A helical surface offers a binder no obvious pocket to fill. Here it presents nonpolar side chains mixed with amides, arginines and an aspartate, so a partner must cover the greasy parts while giving the polar groups either a hydrogen bond or access to water. The target is HrpB7, a type III secretion protein from Burkholderia, and the binder is a nanobody. All structures and outcomes here are computed, and none has been confirmed by experiment.

Target sequence: MADANRHRIAALAHANARRIREIDSWRGELAARHDERAGLLARRAAKVGQIDGETRVIDGYQARVAQMTGSSEGFSIDAFNQCVRYIGVVTDRRRAMVAELAQLDGLIQGVDSEIARIQRDIARNTQRIDQCSERIAAIRQAIDLAREDAQDEENEEIATSRFIRARAAQG

Starting nanobody: QVQLQESGGGLVQPGGSLRLSCAASGDISRALGSGWYRQSPGKQRELVATIVNVFGTAHVYSVKGRFTISRENAKNAWYLQMNSLKPEDTGVYYCHAIWGPNDDSWGQGTQVTVSS

Backbone model:
């Protein structure tokens, strides 16, 4: 009976130790994923800056075209069409940058999904550890109660023996 | 190569109106610019109006307030509405489209004559 309970506690403790090691491993992986996410966000911010720069170039050429058509001075059609062609070039370049930004967003979403999965695994093992620890405590309490019962029985035997010896000495 | 064909030119009295049409053989929704130019006798070709496409938004640039440019992508066509015509508007009107940095098309032109 006592040996079986000790084996049960040992098995449960071994399972908890394994789960703690898994959580530690997952926390390491989580840190790596956060570092990866930070790198991707930095790349994303740089690309946004590049896109903003191209937008300002386009705005400048649009303003120049508007000035040409709004002025009474008259401008050559070659100069006007060159502005329009360049707006097209910058627009294509910006479009490619926007596509790259979308790819970065997809990568960030994937990393976020992995982070969420790891967090859920950690939470699940934490719950299992708690449940297992409660079982160990219950088994230990049962052992303690049995020890108290045996001690109380020994104390009653001692008191009875003293009573018997006290009566014999009187007598 | 995308081809352009003008129509709608002719003889009109001062104060009158004309509507020019440009029909394209290809998809005009991809055009960077779709415009109208004119060449008066003895003068160089000049811009009248154009529509420039920036990220799916059409931006209209017109030199003359009497002239209005419009575009129908579904019909692969754009138009020039000319109102309050004056003799100085006489000339050959050309449609023009810019498809890419080194890719553009010109129509053969349509004659507009404003005379009493």

Numbering is sequential along each chain and follows no antibody scheme. The nanobody meets the target with its three loops, CDR1 to CDR3, and part of its framework. Every mutation is made in the nanobody, on the current lead, which is initially the starting design.

Changing Pro101 to Asp in CDR3 brings a large predicted loss. The proline only grazes target Arg85 and Val89, and the mutant has no reliable modelled placement. Such light contacts explain little, though proline's rigidity may help shape the loop.

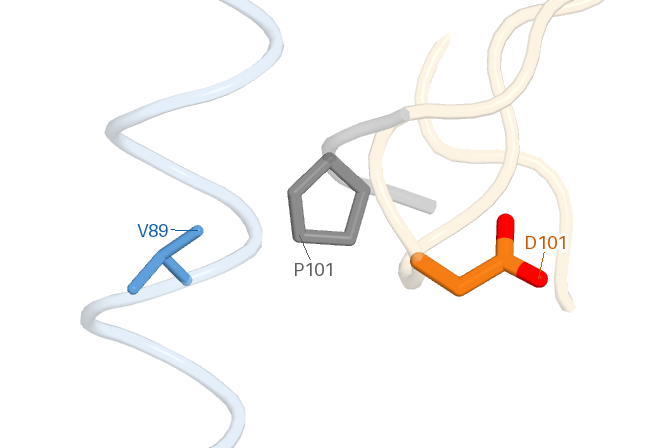
Pro101 to Asp beside target Val89, with the old side chain in gray, the new in orange and the target in blue. The close-ups each come from a single predicted structure, whose polar contacts are dashed; the text counts only contacts that most of the models share.

Phe55 to Trp in CDR2, with Asp104 to Gln in CDR3, is strongly disfavored by the calculation. Phe55 lies against target Ile58, Thr91 and Arg94, while Asp104 forms a salt bridge with target Arg85. No dependable complex emerges, and the effects of added bulk and lost charge cannot be separated.

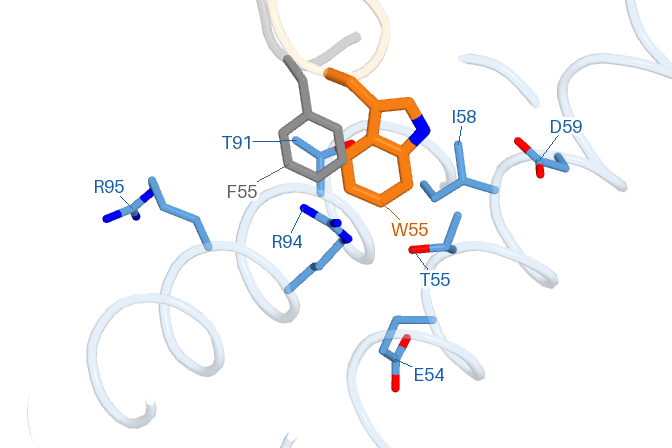
Phe55 to Trp, with target Ile58, Thr91 and Arg94 among the surrounding residues.

With Thr50 to Val in CDR2 and Ile98 to Val in CDR3, the modelled interface deteriorates sharply. Thr50 rests on target Phe80, and Ile98 on target Asn81, Val84 and Arg85. The mutant's placement is uncertain, so either the missing hydroxyl or the shorter side chain could be responsible.

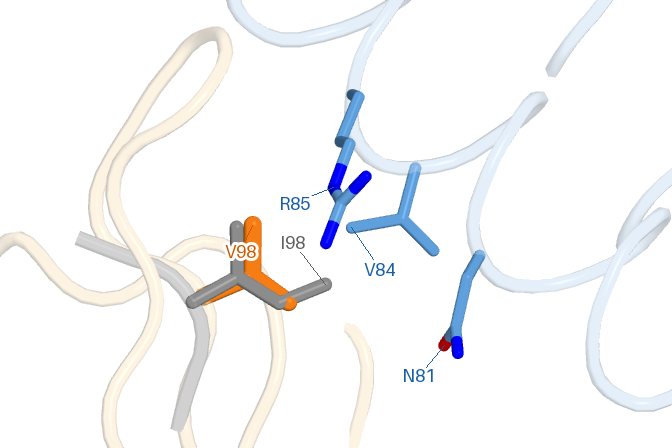
Ile98 to Val beside target Asn81, Val84 and Arg85.

Val54 to Ile in CDR2, combined with His96 to Tyr and Ile98 to Leu in CDR3, is predicted to impair binding severely. In the current lead, Val54 contacts target Gln62 and Ile87, and His96 just reaches target Asn81. Larger or differently branched side chains may fit poorly, but there is no trustworthy structure to show this.

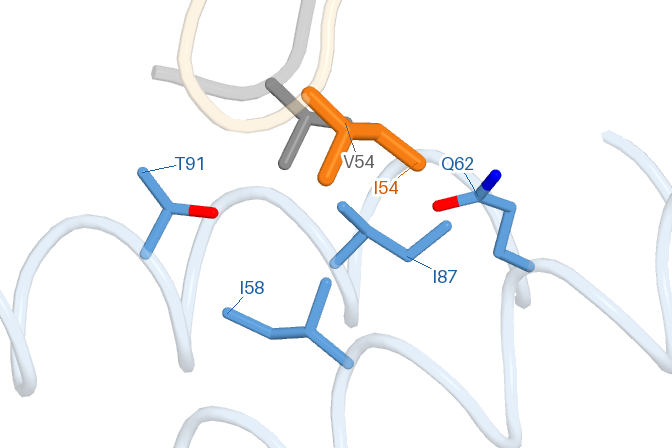
Val54 to Ile among target Ile58, Gln62, Ile87 and Thr91.

A mutant carrying His59 to Tyr in CDR2, His96 to Tyr and Ile98 to Tyr shows a large predicted loss. His59 only skims target Gln62, so of the three residues Ile98 alone is closely packed. A ring there might crowd the helix, although the mutant cannot be positioned well enough to tell.

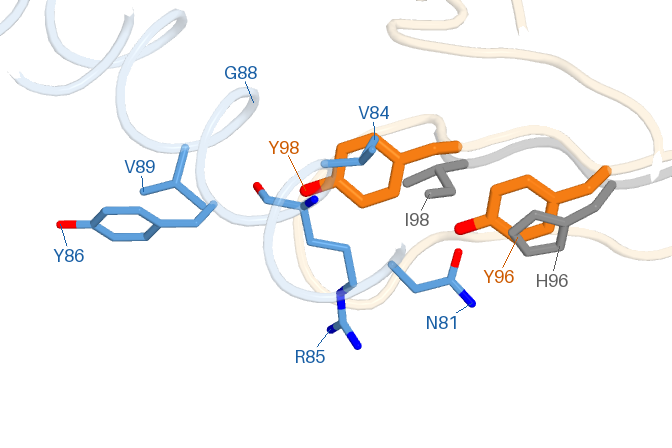
Ile98 to Tyr and His96 to Tyr near target Asn81, Val84 and Arg85.

Leu32 to Tyr in CDR1, with Gly100 to Ser in CDR3, is favored by the calculation, and both enter the current lead. Leucine contacts only target Gly88, whereas tyrosine covers Arg85, Gly88, Val89 and Asp92 and hydrogen bonds to that aspartate. Because glycine has no side chain, it plausibly leaves room for a ring against the helix. Ser100 only brushes target Arg85. The nanobody also shifts, moving its Phe55 from target Ile58 and Arg94 to Gln62 and Val65, so the gain cannot be assigned to one contact or mutation.

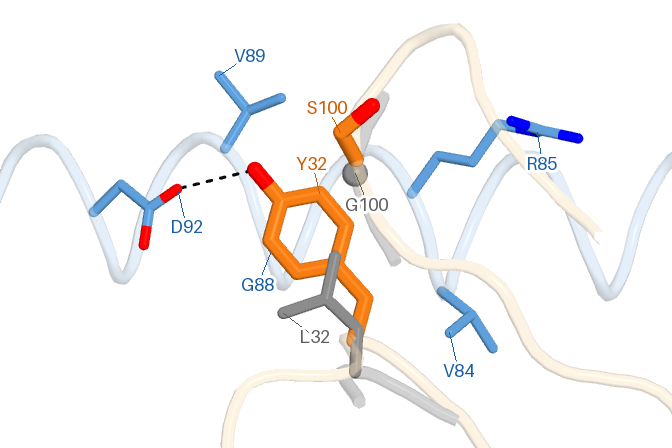
Leu32 to Tyr and Gly100 to Ser beside target Arg85, Gly88, Val89 and Asp92.

Pairing Tyr32 to His with Val52 to Pro in CDR2 is predicted to destabilize the complex greatly, and no convincing arrangement is found. Histidine may be too short to reach target Asp92. Proline may distort the backbone where Val52 sits against target Val84 and Ile87.

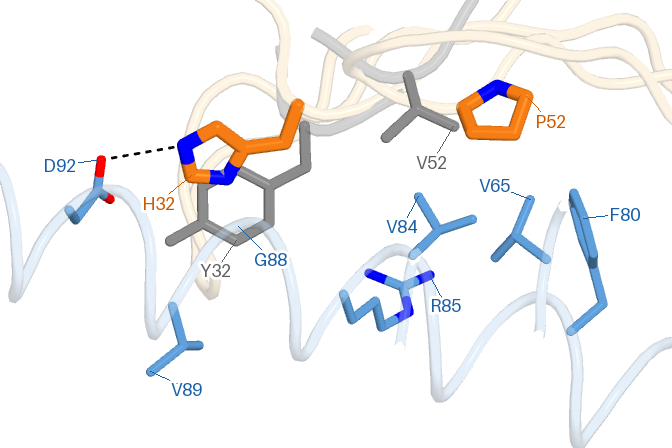
Tyr32 to His and Val52 to Pro, with target residues including Val84, Gly88 and Asp92.

Ala58 to Asp in CDR2 gives a predicted gain and is carried forward. Alanine touches target Thr69, but aspartate has no lasting partner, so direct contact does not explain the result. The benefit may come from rearrangement nearby: binder Val54 returns to target Gln62, while binder Phe55 regains target Arg94 and adds a backbone hydrogen bond to Thr91.

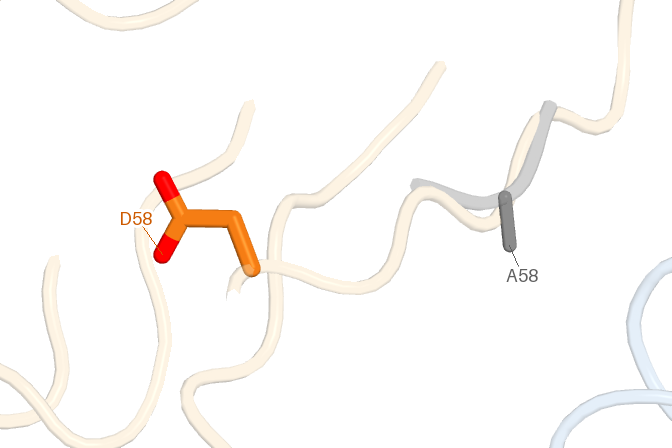
Ala58 to Asp, with the earlier binder laid onto the new pose and no target residue near enough to draw.

Tyr32 to Arg together with Val52 to Ile is heavily disfavored by the calculation. Arginine forms a salt bridge with target Asp92 and stays on Gly88, but gives up Arg85 and Val89. Ile52 trades target Ile87 for Val65, and the backbone bond to target Thr91 disappears. A new charge pair apparently cannot make up for these changes.

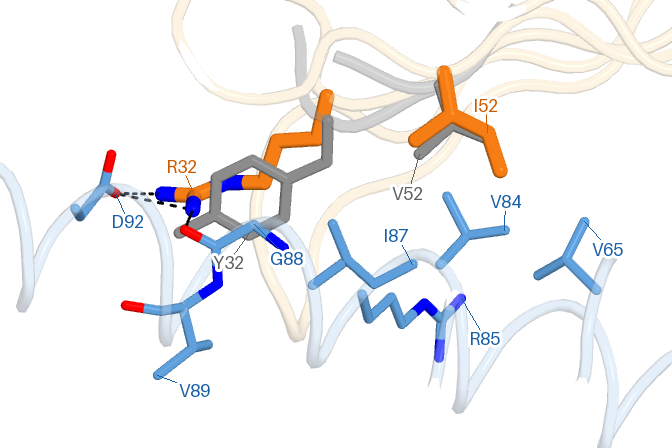
Tyr32 to Arg and Val52 to Ile near target Val65, Val84, Gly88 and Asp92.

With Ser34 to Met in CDR1, Phe55 to Ile and Pro101 to Trp, the modelled interface improves, and all three join the current lead. Position 34 makes no persistent contact before or after. Ile55 lies against target Ile58 and Arg94, keeping the backbone bond to Thr91. Trp101 retains the contact with target Val89 and the backbone bond to Arg85 that proline makes by this stage, and adds packing against Gln82, Arg85 and Tyr86. The broad indole is a plausible contributor, but it is not tested alone.

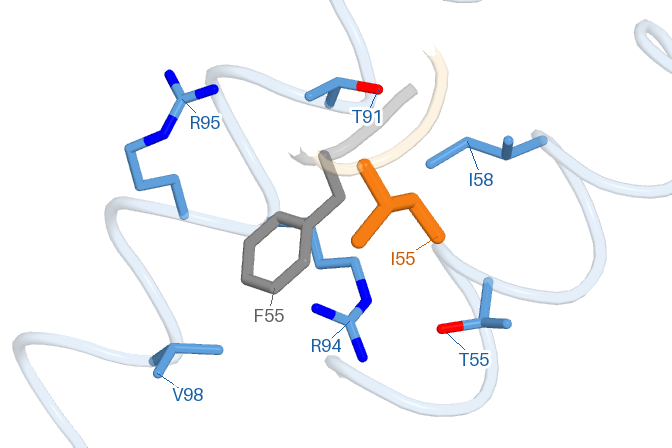
Phe55 to Ile near target Ile58, Thr91 and Arg94.

Combining Tyr32 to Leu, Val52 to Ile and Asn53 to His produces a large predicted loss. Asn53, in CDR2, makes only glancing contact with target Ile87 and Thr91. Leucine cannot replace tyrosine's hydrogen bond to target Asp92, but without a credible model of the mutant complex the cause stays open.

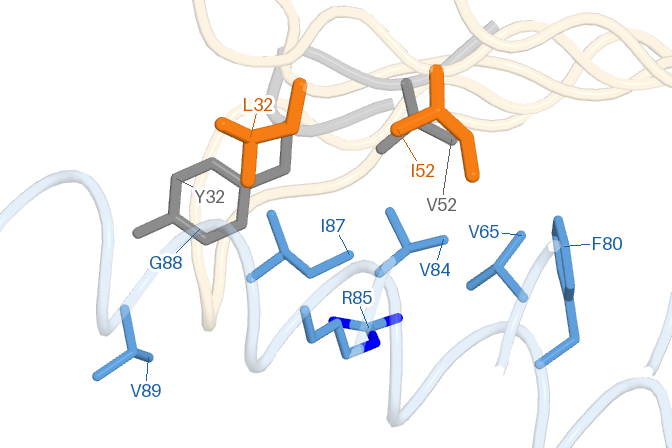
Tyr32 to Leu and Val52 to Ile beside target Val84, Ile87 and Gly88.

Tyr32 to Asp, with Asp103 to Lys in CDR3, is predicted to impair binding greatly. Asp32 scarcely reaches the helix, and its charge may be unwelcome near target Asp92. Lys103 loses a faint contact with target Arg85, and hydrogen bonds to target Gln62, Arg85 and Thr91 vanish elsewhere.

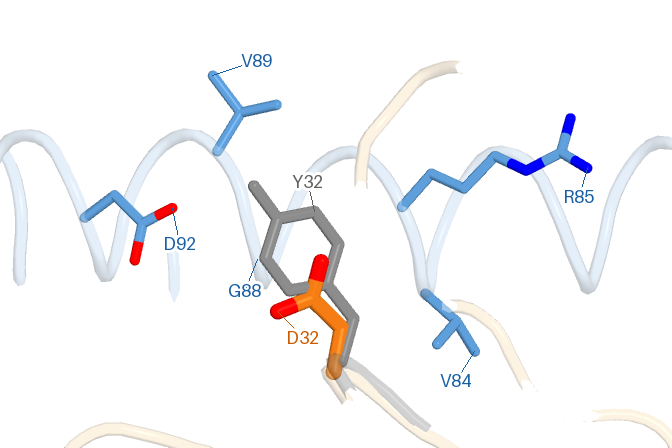
Tyr32 to Asp facing target Arg85, Gly88, Val89 and Asp92.

On its own, Tyr32 to Ser is disfavored by the calculation. Serine merely brushes target Val84 and Gly88, and the bonds to target Asp92 and Thr91 are both lost. This single mutation suggests that a hydroxyl is not enough without the ring that covers the helix and carries it to its partner.

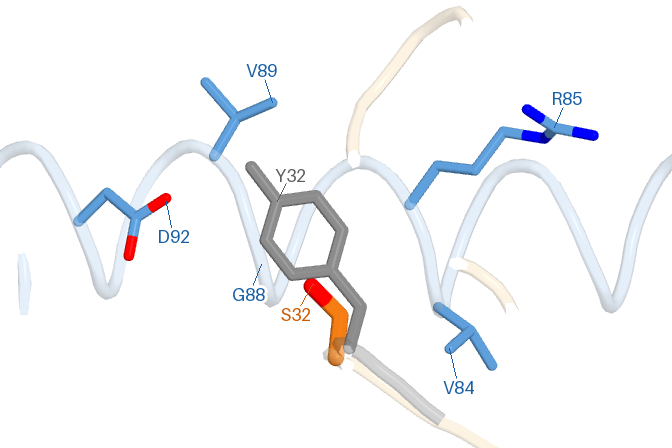
Tyr32 to Ser alongside target Val84, Gly88 and Asp92.

Reverting Ile55 to Phe is predicted to destabilize the complex. Phenylalanine keeps isoleucine's contacts and adds packing against target Thr55 and Thr91, yet binder Tyr61 loses its hydrogen bond to target Gln62. Extra contact at one position may come at the expense of fit elsewhere.

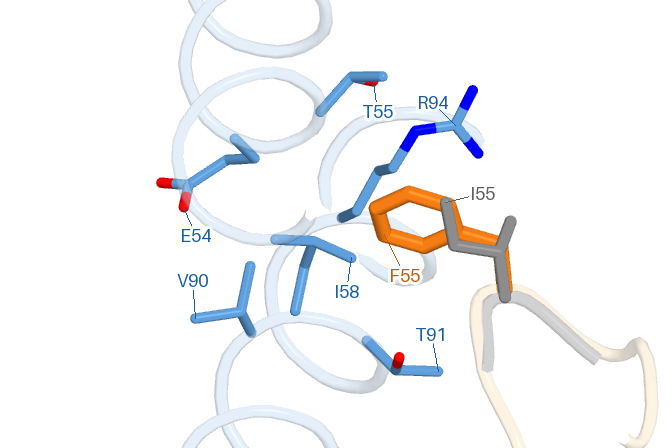
Ile55 to Phe among target Thr55, Ile58, Thr91 and Arg94.

When Tyr32 to Phe, Ser100 to Tyr and Trp101 to Met are made together, the modelled interface deteriorates severely. Phe32 still covers target Gly88 and Val89 but cannot hydrogen bond to Asp92, against which Tyr100 now rests. Met101 hardly touches target Arg85, and the backbone bonds from positions 100 and 101 are gone, as are bonds to target Asn81 and Thr91. Lost hydrogen bonding and lost packing probably both contribute.

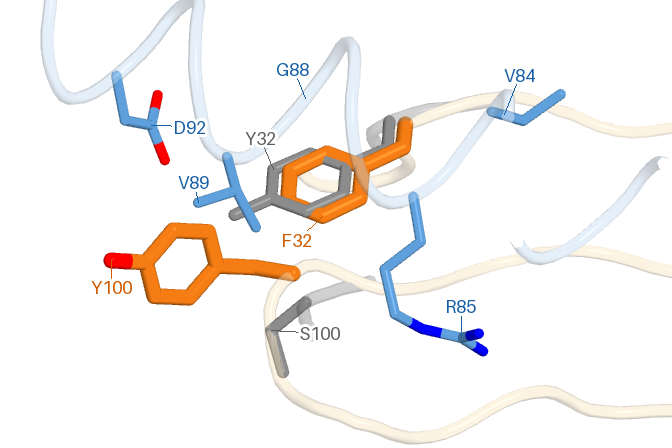
Tyr32 to Phe and Ser100 to Tyr near target Arg85, Gly88, Val89 and Asp92.

The combination of Val54 to Tyr, Ile98 to Val and Ser100 to Val brings a large predicted loss, with no well-defined complex. Tyrosine may overfill the space by target Gln62 and Ile87, while the valines may disturb CDR3 around target Arg85.

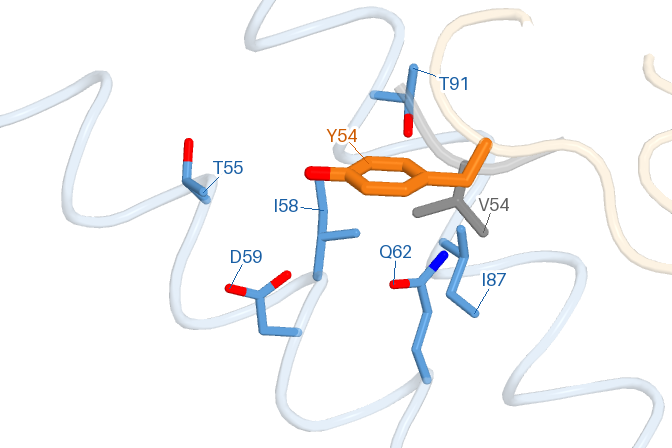
Val54 to Tyr beside target Ile58, Gln62, Ile87 and Thr91.

Asp104 to Ser leaves predicted binding essentially unchanged, and the current lead keeps its aspartate. The salt bridge and packing with target Arg85 dwindle to a light touch. That charge pair seems to contribute little, perhaps because water serves both charges nearly as well.

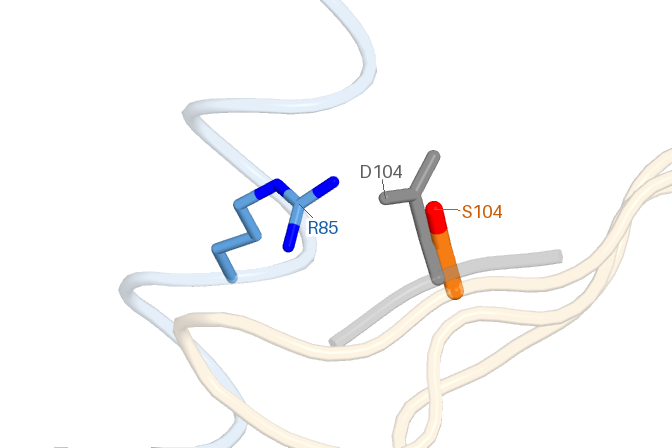
Asp104 to Ser next to target Arg85.

A mutant with Asn53 to Asp, Ile55 to Phe and Asp104 to Tyr is strongly disfavored by the calculation. Asp53 gains a salt bridge to target Arg95, Tyr104 forfeits the one to target Arg85, and Phe55, already unfavorable alone, spreads over more surface. Meanwhile binder Tyr32 loses target Val89, binder Ile98 loses target Arg85, and binder Tyr37 loses its bond to target Asn81. The new peripheral contacts appear to cost central ones.

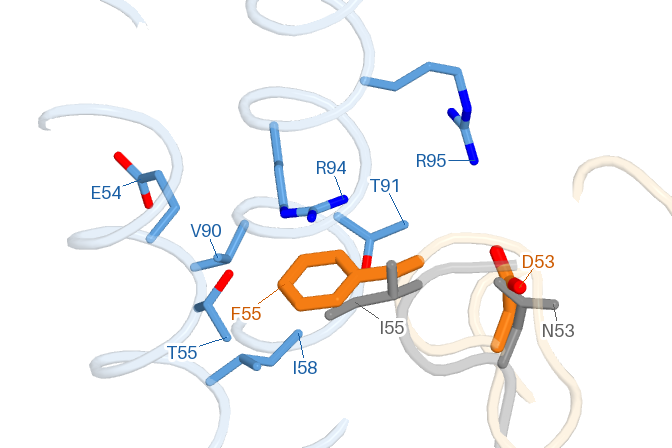
Ile55 to Phe and Asn53 to Asp near target Ile58, Thr91, Arg94 and Arg95.

The best design overall carries Leu32 to Tyr, Ser34 to Met, Phe55 to Ile, Ala58 to Asp, Gly100 to Ser and Pro101 to Trp. It shows a large predicted gain over the start, and its interface is modelled with confidence.

Final nanobody: QVQLQESGGGLVQPGGSLRLSCAASGDISRAYGMGWYRQSPGKQRELVATIVNVIGTDHVYSVKGRFTISRENAKNAWYLQMNSLKPEDTGVYYCHAIWSWNDDSWGQGTQVTVSS

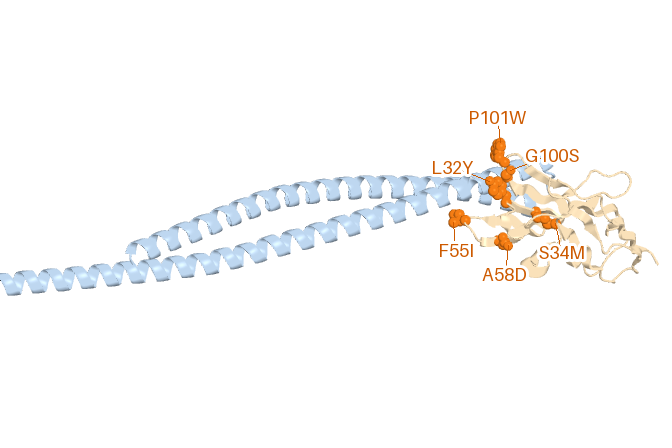
The final complex, with the target pale blue, the binder pale orange and side chains that differ from the start as orange spheres.

For this target, the predictions favor tyrosine at binder position 32, with its ring over target Gly88 and Val89 and a hydrogen bond to Asp92. They prefer isoleucine to phenylalanine at 55, beside target Ile58 and Arg94, and aspartate to alanine at 58, apparently for indirect reasons. Ser100 and Trp101, each favored only in combination, make backbone bonds to target Arg85, with the indole covering the neighboring helix. The framework completes the surface, setting Tyr37 against target Ile77 and Asn81, Leu47 against target Phe75 and Phe80, and Tyr61 along the target helix from Gln62 to Thr69.

The predictions also favor keeping the compact, branched Val52, Val54 and Ile98 of the binder, since every mutant altering them fares much worse, though none alters them alone. Position 104 tolerates serine. What they discourage is giving up the tyrosine at 32, or adding salt bridges and bulk at the expense of close packing and the existing hydrogen bonds.